Interviewer: The target is a PPOX class F420-dependent oxidoreductase from Actinomycetes, or possibly one domain of it: MNLDADLRRILDGTPIAHLATVLSDGAPHSVPVWIGTEGEHVVILTGPGSQKARNIRRDPRVAISLTPPDNPFMPVIIRGTVVEWVDGDAGWAIVDRIATKYIGGPYSRTDLRVVALIEPDQQSVG

The starting antibody Fv, numbered sequentially along each chain, is: VH: EVQLVESGGGLVQPGRSLRLSCAASGFTLRKYDMHWVRQAPGKGLEWVSGILAGLTSTDYADSVKGRFTISRDNAKNSLYLQMNSLRAEDTALYYCAKEPGYQGPGFLAIDYWGQGTLVTVSS VL: DIQMTQSPSSLSASVGDRVTITCRASQSISADLNWFQHKPGKAPKLLIYGASNLQSGVPSRFSGSGSGTDFTLTISSLQPEDFATYYCQQDYQSFDHTFGQGTKLEIK

Structure prediction before any mutation:
Amino acid sequence: MNLDADLRRILDGTPIAHLATVLSDGAPHSVPVWIGTEGEHVVILTGPGSQKARNIRRDPRVAISLTPPDNPFMPVIIRGTVVEWVDGDAGWAIVDRIATKYIGGPYSRTDLRVVALIEPDQQSVG
Amino acid sequence: EVQLVESGGGLVQPGRSLRLSCAASGFTLRKYDMHWVRQAPGKGLEWVSGILAGLTSTDYADSVKGRFTISRDNAKNSLYLQMNSLRAEDTALYYCAKEPGYQGPGFLAIDYWGQGTLVTVSS
Amino acid sequence: DIQMTQSPSSLSASVGDRVTITCRASQSISADLNWFQHKPGKAPKLLIYGASNLQSGVPSRFSGSGSGTDFTLTISSLQPEDFATYYCQQDYQSFDHTFGQGTKLEIK
């Protein structure tokens, strides 16, 4: 599913997104994440050993909700599937591009970071 | 048929190095999370290290961090454990272990183990 | 680091007995608990995954239950081939898959 132009503009800004994943007992897990785009994919970055990463490896279905900072009554909702993980130099290029929009510079190499590529199957703005 | 065959164990002096190998057959090793698990004489099972499917991401138990390195050779369909600065407490039977991959829905769990390779670290 | 406390450390039972082994996690691990059987000279064998799911080829006398911190492995009618050491193992994260200390089951 291609990203709508309005959704891409919002994701390429600096919203705080809320990523939902499923725990092994079926319970929901929700955490705030930085978010961006890579081609027609929605992207998030994470530590590869994190709970969200383990949940996705078990069940790749995800949901994302956010509101733009300047319009808290405009819900943005995405449902999709993680279809690819990117690490190494290619992963860090995406991580640094996302970090630059949020904090003005590259991400610290103190801990490992990987990128999850999300193929959307539903998207809604407003 | 899934098989995991460990090799490279043996008697080695403290402070020396040893490289363990695990040859996989019946599946493409890169598509699965792979682990090393060990059992010291008279003790239980201890997770040692893991490497994630299709990624270079790795981690280690605190007892071996900085001394051991897990790696994968996709062309040889093999997993390795490089063990440096060996100590007597590293004496154990070392198992190579496989989780199911992300190839379908379900829980992740180690579902296949090799028979193990014995490492003895002694003066 | 998630610690797994397994109980008892050993037990003896007769063929036909119902045997229960427990495992407690130091924090909630949802249903990310597996049970393994390990016999001397053999590789460990997966019995139960995800707390309660019976692995293919494992006899139905084995069952698992629990979620959160407290988990149980039950053998409903002990058979001679069930003497082994049993381990619980958490896999809540992609790494650091800690095991319980083990329960040695001896059959009289």
């Amino acid at each position: 599913m291609n990203l709508d132009a309005d959704l891409r503009r919002i994701l390429d800004g600096t919203p705080i997104a809320h990523l939902a994943t499923v725990l092994s007992d079926g319970a929901p897990h929700s955490v705030p994440v930085w978010i961006g785009t890579e081609g027609e994919h929605v992207v998030i970055l994470t530590g590869p050993g994190s709970q969200k990463a383990r949940n996705i490896r078990r069940d790749p279905r995800v949901a994302i909700s956010l509101t733009p900072p300047d319009n808290p009554f405009m819900p943005v909702i995405i449902r999709g599937t993680v279809v690819e993980w990117v690490d190494g130099d290619a992963g860090w290029a995406i991580v640094d591009r996302i970090a630059t929009k949020y904090i003005g510079g590259p991400y610290s190499r103190t801990d490992l970071r990987v990128v999850a590529l999300i193929e959307p199957d539903q998207q809604s703005v407003g | 048929e899934v098989q995991l065959v460990e090799s490279g164990g043996g008697l080695v002096q403290p402070g020396r190095s040893l490289r363990l190998s695990c040859a996989a057959s019946g599946f493409t090793l890169r598509k699965y999370d792979m682990h090393w698990v060990r059992q010291a004489p008279g003790k239980g099972l201890e997770w040692v290290s893991g490497i994630l499917a299709g990624l270079t991401s790795t981690d280690y138990a605190d007892s071996v961090k900085g001394r051991f390195t897990i790696s994968r050779d996709n062309a040889k369909n093999s997993l390795y454990l490089q063990m440096n600065s060996l100590r007597a407490e590293d004496t154990a039977l070392y198992y190579c272990a496989k989780e199911p991959g992300y190839q379908g829905p379900g829980f992740l769990a180690i579902d296949y183990w090799g028979q193990g390779t014995l490492v003895t670290v002694s003066s | 680091d998630i610690q797994m406390t397994q109980s008892p450390s050993s037990l003896s039972a007769s063929v036909g007995d119902r045997v229960t082994i427990t495992c407690r996690a130091s924090q909630s691990i949802s249903a990310d608990l597996n049970w393994f059987q390990h016999k001397p000279g053999k590789a460990p064998k997966l019995l139960i995954y995800g707390a309660s799911n019976l692995q293919s080829g494992v006899p139905s006398r084995f069952s698992g239950s629990g979620s959160g911190t407290d988990f149980t492995l039950t053998i409903s009618s002990l058979q001679p081939e069930d003497f082994a050491t049993y381990y619980c193992q958490q896999d809540y994260q992609s790494f650091d898959h800690t095991f319980g200390q083990g329960t040695k089951l001896e059959i009289k």

Designer: All structures and binding effects here are computed predictions, not experimental measurements.

Interviewer: What happens with heavy Ala53Ser and light Asp91Ile?

Designer: Predicted binding is reduced, so the starting design remains the parent. Light Asp91 forms a salt bridge and a backbone hydrogen bond with target Arg54, while heavy Ala53 only grazes target Arg57. Isoleucine cannot pair with a charge, which may explain the loss, but both substitutions arrive together and the variant has no reliable modelled pose.

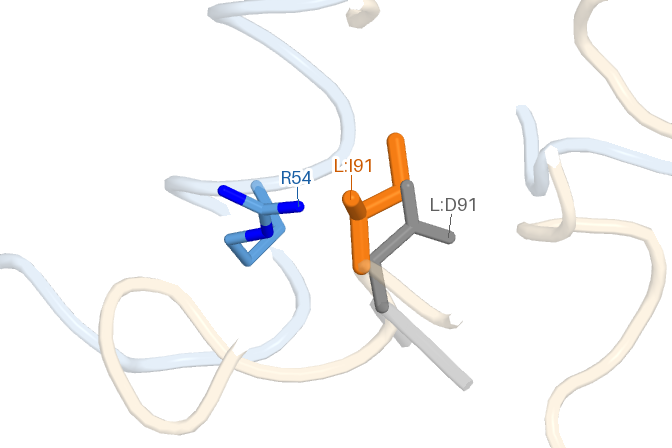
Light Asp91Ile beside target Arg54, with the old side chain gray, the new one orange and target residues blue. Here and below, any dashes link polar atoms that lie close in one sampled model; some don't hold up in repeat predictions, and the text doesn't count them.

Interviewer: How does light Gln93Trp fare?

Designer: Predicted binding is essentially unchanged, and the parent stays. The glutamine skims target Gly49, Gln51 and Arg54. Tryptophan rests against Gln51, but light Ser67 loses its hydrogen bond to target Asp25.

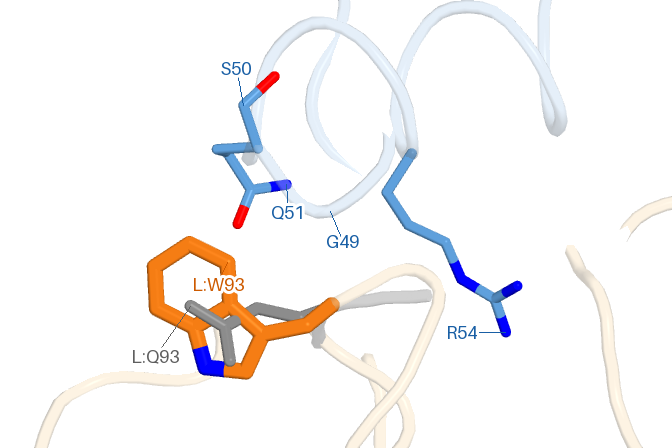
Light Gln93Trp with target Gly49, Ser50, Gln51 and Arg54.

Interviewer: And heavy Leu108Val with light Tyr92Glu?

Designer: The pair is computed to be strongly unfavorable and is dropped. Heavy Leu108 lies against target Arg54, Arg57 and Arg58, and light Tyr92 against target Gln51. Valine has less reach and glutamate replaces a ring with a charge, so either could spoil the fit. No dependable pose emerges to check that.

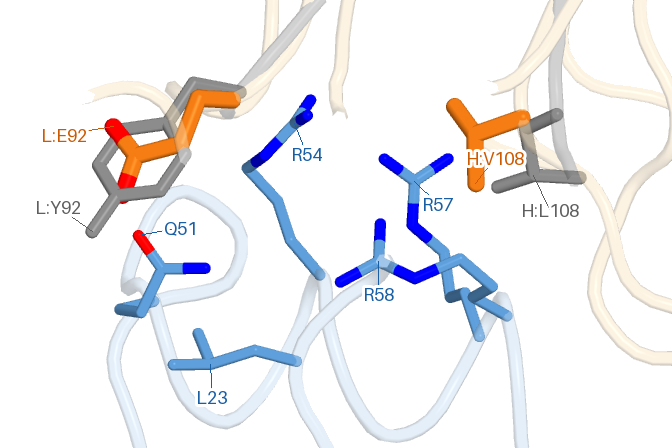
Heavy Leu108Val and light Tyr92Glu with target Leu23, Gln51, Arg54, Arg57 and Arg58.

Interviewer: What about heavy Tyr102Lys with light Ser30His?

Designer: Predicted affinity rises, and this becomes the parent. In CDR-L1, Ser30 hydrogen-bonds to target Ser24 and Asp25. Histidine keeps a bond to Asp25 and lays its ring against that residue and target Leu23, though light Ser67 loses its bond. Heavy position 102 goes from brushing target Arg57 to no stable contact. The added packing may help, but neither substitution is isolated.

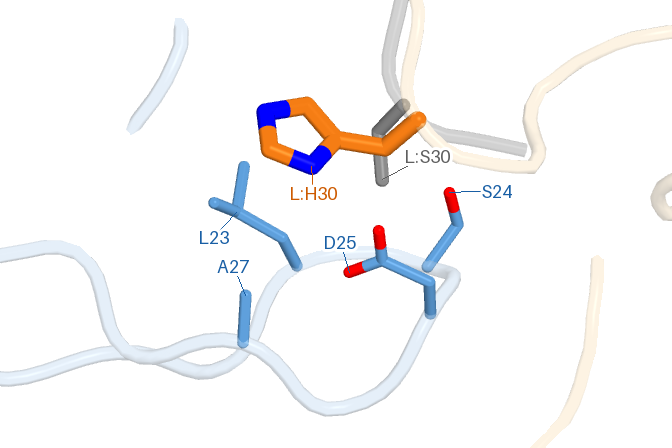
Light Ser30His with target Leu23, Ser24, Asp25 and Ala27.

Interviewer: Suppose light His30Ser comes with heavy Gln103Gly?

Designer: Predicted binding barely moves, so the parent stands. Serine regains its hydrogen bonds to target Ser24 and Asp25, and glycine gives up a faint contact with target Arg58. That cautions against crediting the earlier gain to histidine alone.

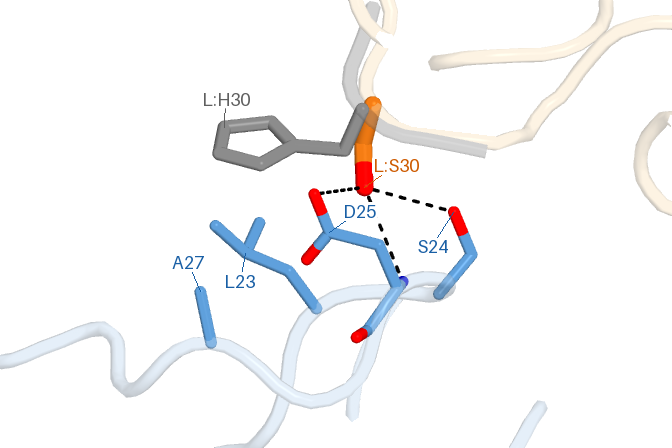
Light His30Ser with target Leu23, Ser24, Asp25 and Ala27.

Interviewer: What does light Tyr92Leu do?

Designer: It is predicted to boost binding and is carried forward. Leucine in this CDR-L3 position preserves both the packing and the backbone hydrogen bond with target Gln51, and neighboring light Gln93 gains a hydrogen bond to Gln51. The smaller nonpolar side chain may let the loop settle more snugly.

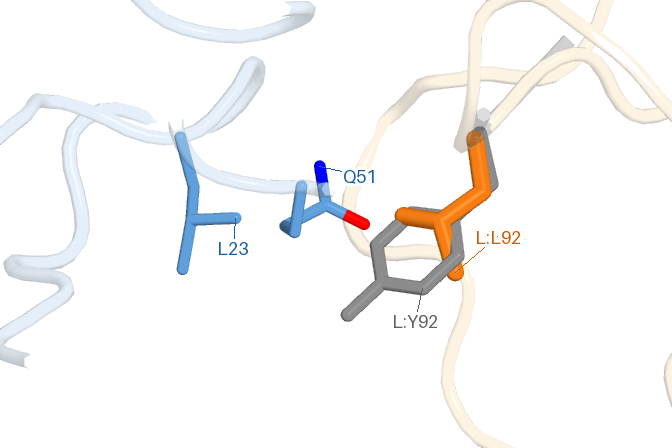
Light Tyr92Leu with target Leu23 and Gln51.

Interviewer: How about heavy Glu99Tyr, light Asp91Trp and light Ser94Asp together?

Designer: Predicted affinity falls sharply, and we keep the parent. Heavy Glu99 and light Asp91 both form salt bridges with target Arg54, while light Ser94 sits at its fringe. Swapping those acids for bulky aromatics probably costs more than the new aspartate can repay, although the variant's pose is too uncertain to say.

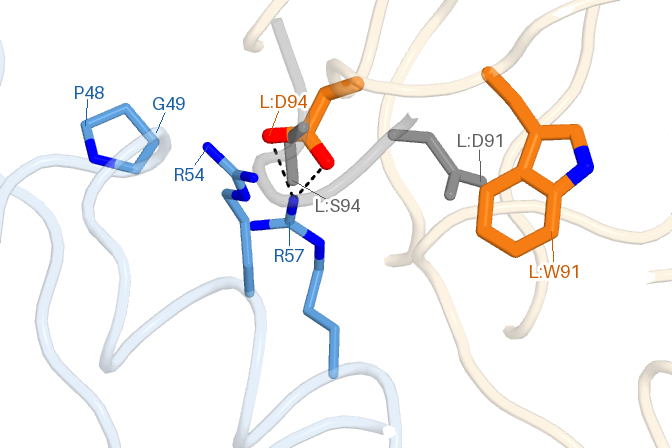
Light Ser94Asp and Asp91Trp with target Pro48, Gly49, Arg54 and Arg57.

Interviewer: And light His30Ser, Ala31Ser and Leu92Tyr?

Designer: The predicted effect is strongly negative, so none is kept. Ser30 trades ring packing for hydrogen bonds, while positions 31 and 92 hold their contacts with target Ser24, Asp25 and Gln51. Light Gln93 loses its bond to Gln51. Undoing the favorable leucine likely contributes, but these small contact changes don't explain the size of the drop.

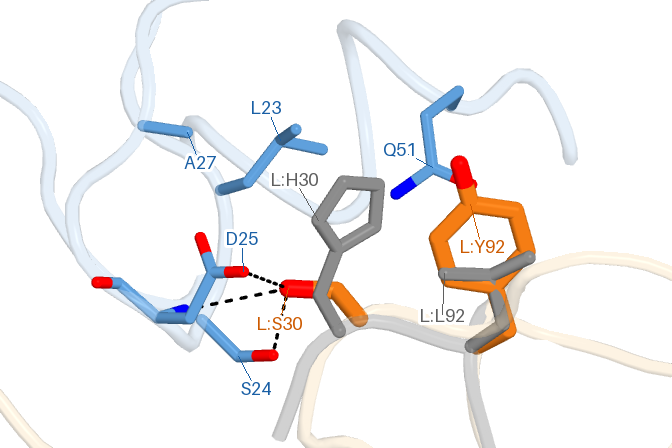
Light His30Ser and Leu92Tyr with target Leu23, Ser24, Asp25, Ala27 and Gln51.

Interviewer: What comes of light His30Thr, Asp32Glu and His97Trp?

Designer: Predicted binding is about level, and the parent stays. Glu32 retains the salt bridge to target Arg58 and hydrogen bonding to target Ser24, suggesting that either acid can serve. Thr30 loses the hold on target Asp25, and position 97 remains marginal. CDR-L3 gives up hydrogen bonds to target Gln51 but gains contacts with target Gly49, Ser50 and Arg54, perhaps an even exchange.

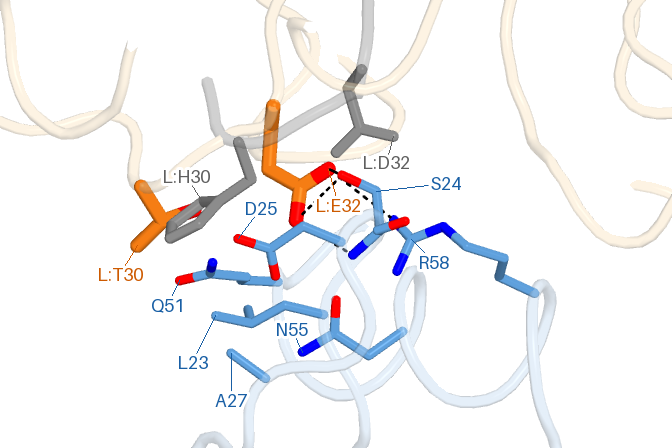
Light Asp32Glu and His30Thr with target Leu23, Ser24, Asp25, Ala27, Gln51, Asn55 and Arg58.

Interviewer: What about heavy Leu52Trp, heavy Leu108Asp and light Gln93Leu?

Designer: The computed effect is neutral, so again the parent stands. Heavy Leu52 touches target Pro48, whereas tryptophan also reaches target Ala53, Arg57, Trp85 and Val114. Heavy Asp108 exchanges packing for a salt bridge with target Arg54. Meanwhile, light Leu93 cannot hydrogen-bond to target Gln51, and light Ala31 loses its contacts. Gains and losses may cancel.

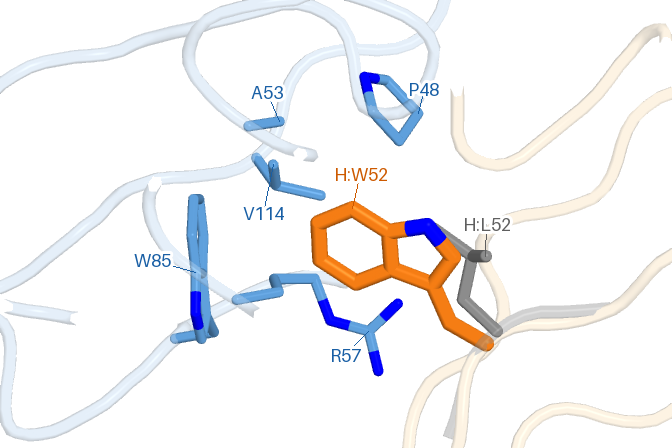
Heavy Leu52Trp with target Pro48, Ala53, Arg57, Trp85 and Val114.

Interviewer: And light Ala31Ser by itself?

Designer: That is predicted to diminish binding and is set aside. Serine makes the same contacts as alanine with target Ser24 and Asp25, so its hydroxyl adds no bond, and light Gln93 loses its bond to target Gln51. The local contacts offer no clear cause, but this substitution may account for part of the earlier triple's drop.

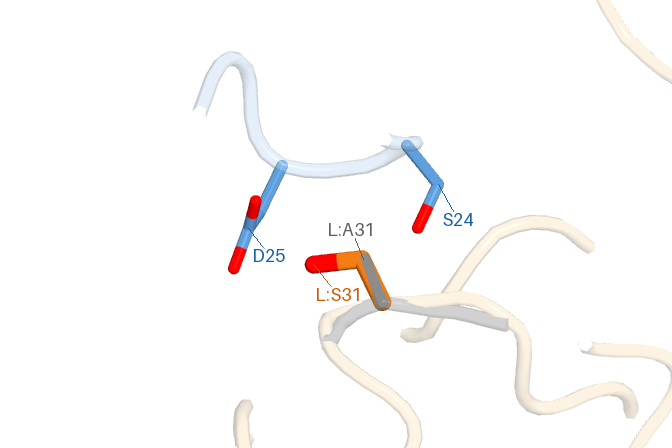
Light Ala31Ser with target Ser24 and Asp25.

Interviewer: How does heavy Asp33Trp do?

Designer: It is computed to be unfavorable, so aspartate stays. In CDR-H1, that acid forms salt bridges with target Arg54 and Arg57, while tryptophan merely leans on Arg57. The pose shifts, and despite some new contacts, CDR-H2 loses part of its grip on target Asp87. A small acid appears to suit these helix arginines better than a large ring.

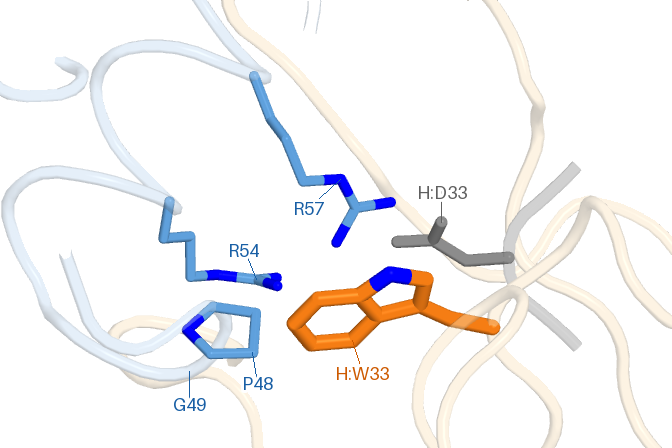
Heavy Asp33Trp with target Pro48, Gly49, Arg54 and Arg57.

Interviewer: What happens with heavy Pro105Gly and light Ser94Asn?

Designer: Predicted binding is improved, giving a new parent. Light Ser94 hardly reaches the target, but the longer asparagine hydrogen-bonds to the backbone of target Pro48 and to target Arg54, which it also packs against. An amide can both donate and accept hydrogen bonds, which suits that spot. Heavy position 105 has no lasting contact either way, though an effect on loop shape can't be excluded.

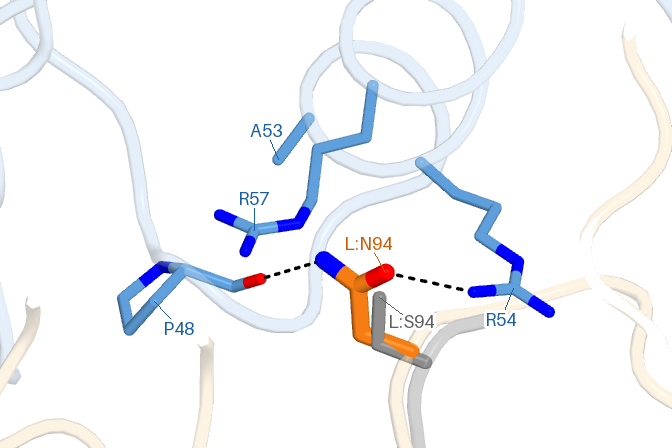
Light Ser94Asn with target Pro48, Ala53, Arg54 and Arg57.

Interviewer: And heavy Ala53Val with light Phe95Gly?

Designer: Predicted affinity falls steeply, and both are discarded. Light Phe95 covers target Gly49, where the absent side chain lets a ring approach the backbone. Glycine removes that cover and may loosen CDR-L3. Heavy Val53 also loses alanine's slight contact with target Arg57, so the blame may be shared.

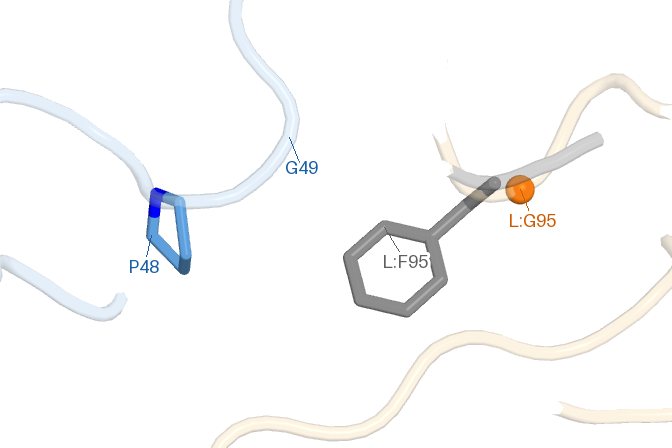
Light Phe95Gly with target Pro48 and Gly49.

Interviewer: What about heavy Arg30Ser, heavy Gln103Met and light His97Tyr?

Designer: Predicted binding is much the same, leaving the parent in place. Neither heavy position engages the target steadily, before or after. Light Tyr97 turns histidine's glancing contact with target Arg54 into a hydrogen bond, without net benefit.

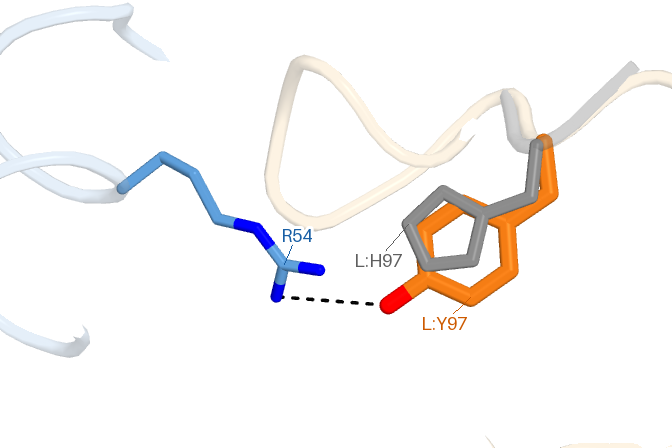
Light His97Tyr with target Arg54.

Interviewer: How do heavy Leu52Phe and light Leu92Arg fare?

Designer: They are computed to be highly unfavorable and are not kept. Heavy Phe52 leaves target Pro48 for Arg57 and Trp85. Light Arg92 still contacts target Gln51 but lacks the backbone hydrogen bond. Light Gln93 and Phe95 lose their packing on target Gln51 and Gly49, and new hydrogen bonds elsewhere don't compensate. A disturbed CDR-L3 is a plausible cause, though neither substitution is isolated.

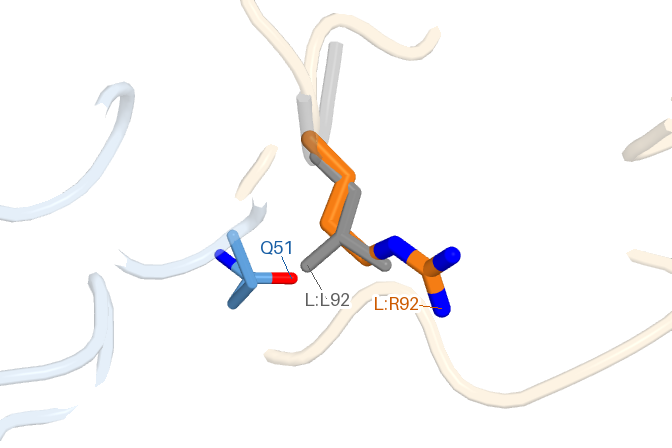
Light Leu92Arg with target Gln51.

Interviewer: And heavy Pro100Ser with light Asp96Asn and His97Tyr?

Designer: The predicted effect is positive, and all three are kept. Heavy position 100 and light position 96 make no steady target contact, and Tyr97 here only skirts target Arg54, as histidine does. The contacts don't explain the gain.

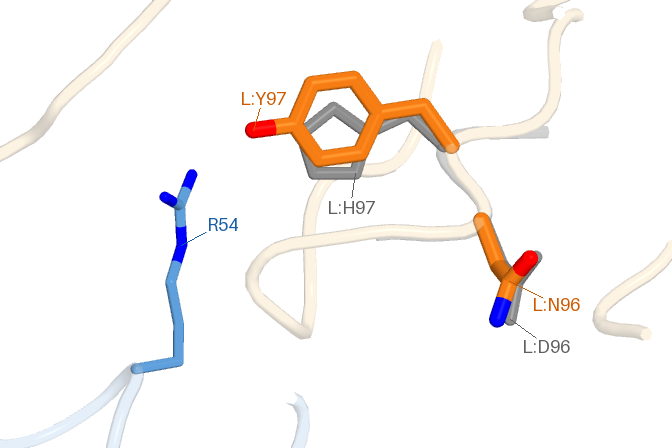
Light His97Tyr and Asp96Asn with target Arg54.

Interviewer: Which design is best overall?

Designer: That one, with predicted binding far above the start and a confidently modelled interface. It carries heavy Pro100Ser, Tyr102Lys and Pro105Gly, and light Ser30His, Tyr92Leu, Ser94Asn, Asp96Asn and His97Tyr: VH: EVQLVESGGGLVQPGRSLRLSCAASGFTLRKYDMHWVRQAPGKGLEWVSGILAGLTSTDYADSVKGRFTISRDNAKNSLYLQMNSLRAEDTALYYCAKESGKQGGGFLAIDYWGQGTLVTVSS VL: DIQMTQSPSSLSASVGDRVTITCRASQSIHADLNWFQHKPGKAPKLLIYGASNLQSGVPSRFSGSGSGTDFTLTISSLQPEDFATYYCQQDLQNFNYTFGQGTKLEIK

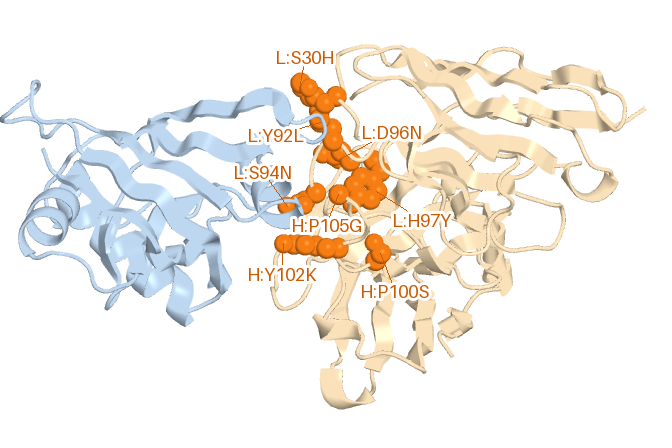
The final complex, with the target pale blue, the binder pale orange and side chains that differ from the start as orange spheres.

Interviewer: So what does this target want from a binder?

Designer: The predictions favor acids facing its helix arginines: heavy Glu99 and light Asp91 at Arg54, heavy Asp33 at Arg57, and light Asp32 at Arg58. Heavy Phe107 and Leu108 add nonpolar packing along those arginines.

Around them, the favored set is light Leu92 and a hydrogen-bonding Gln93 at target Gln51, the amide of light Asn94 between target Pro48 and Arg54, and the ring of light Phe95 over target Gly49. Light Ala31 suits the target's Ser24–Asp25 loop, while light position 30 appears more tolerant. Heavy Leu55 and Thr56 supply packing and hydrogen bonds at the target's Trp85–Asp87 edge.

The predictions argue against tryptophan at heavy 33 and serine at light 31. Less certainly, since those substitutions come in combinations, they discourage replacing the acids at Arg54 with hydrophobic residues, putting a charge at light 92, or stripping the ring from light 95.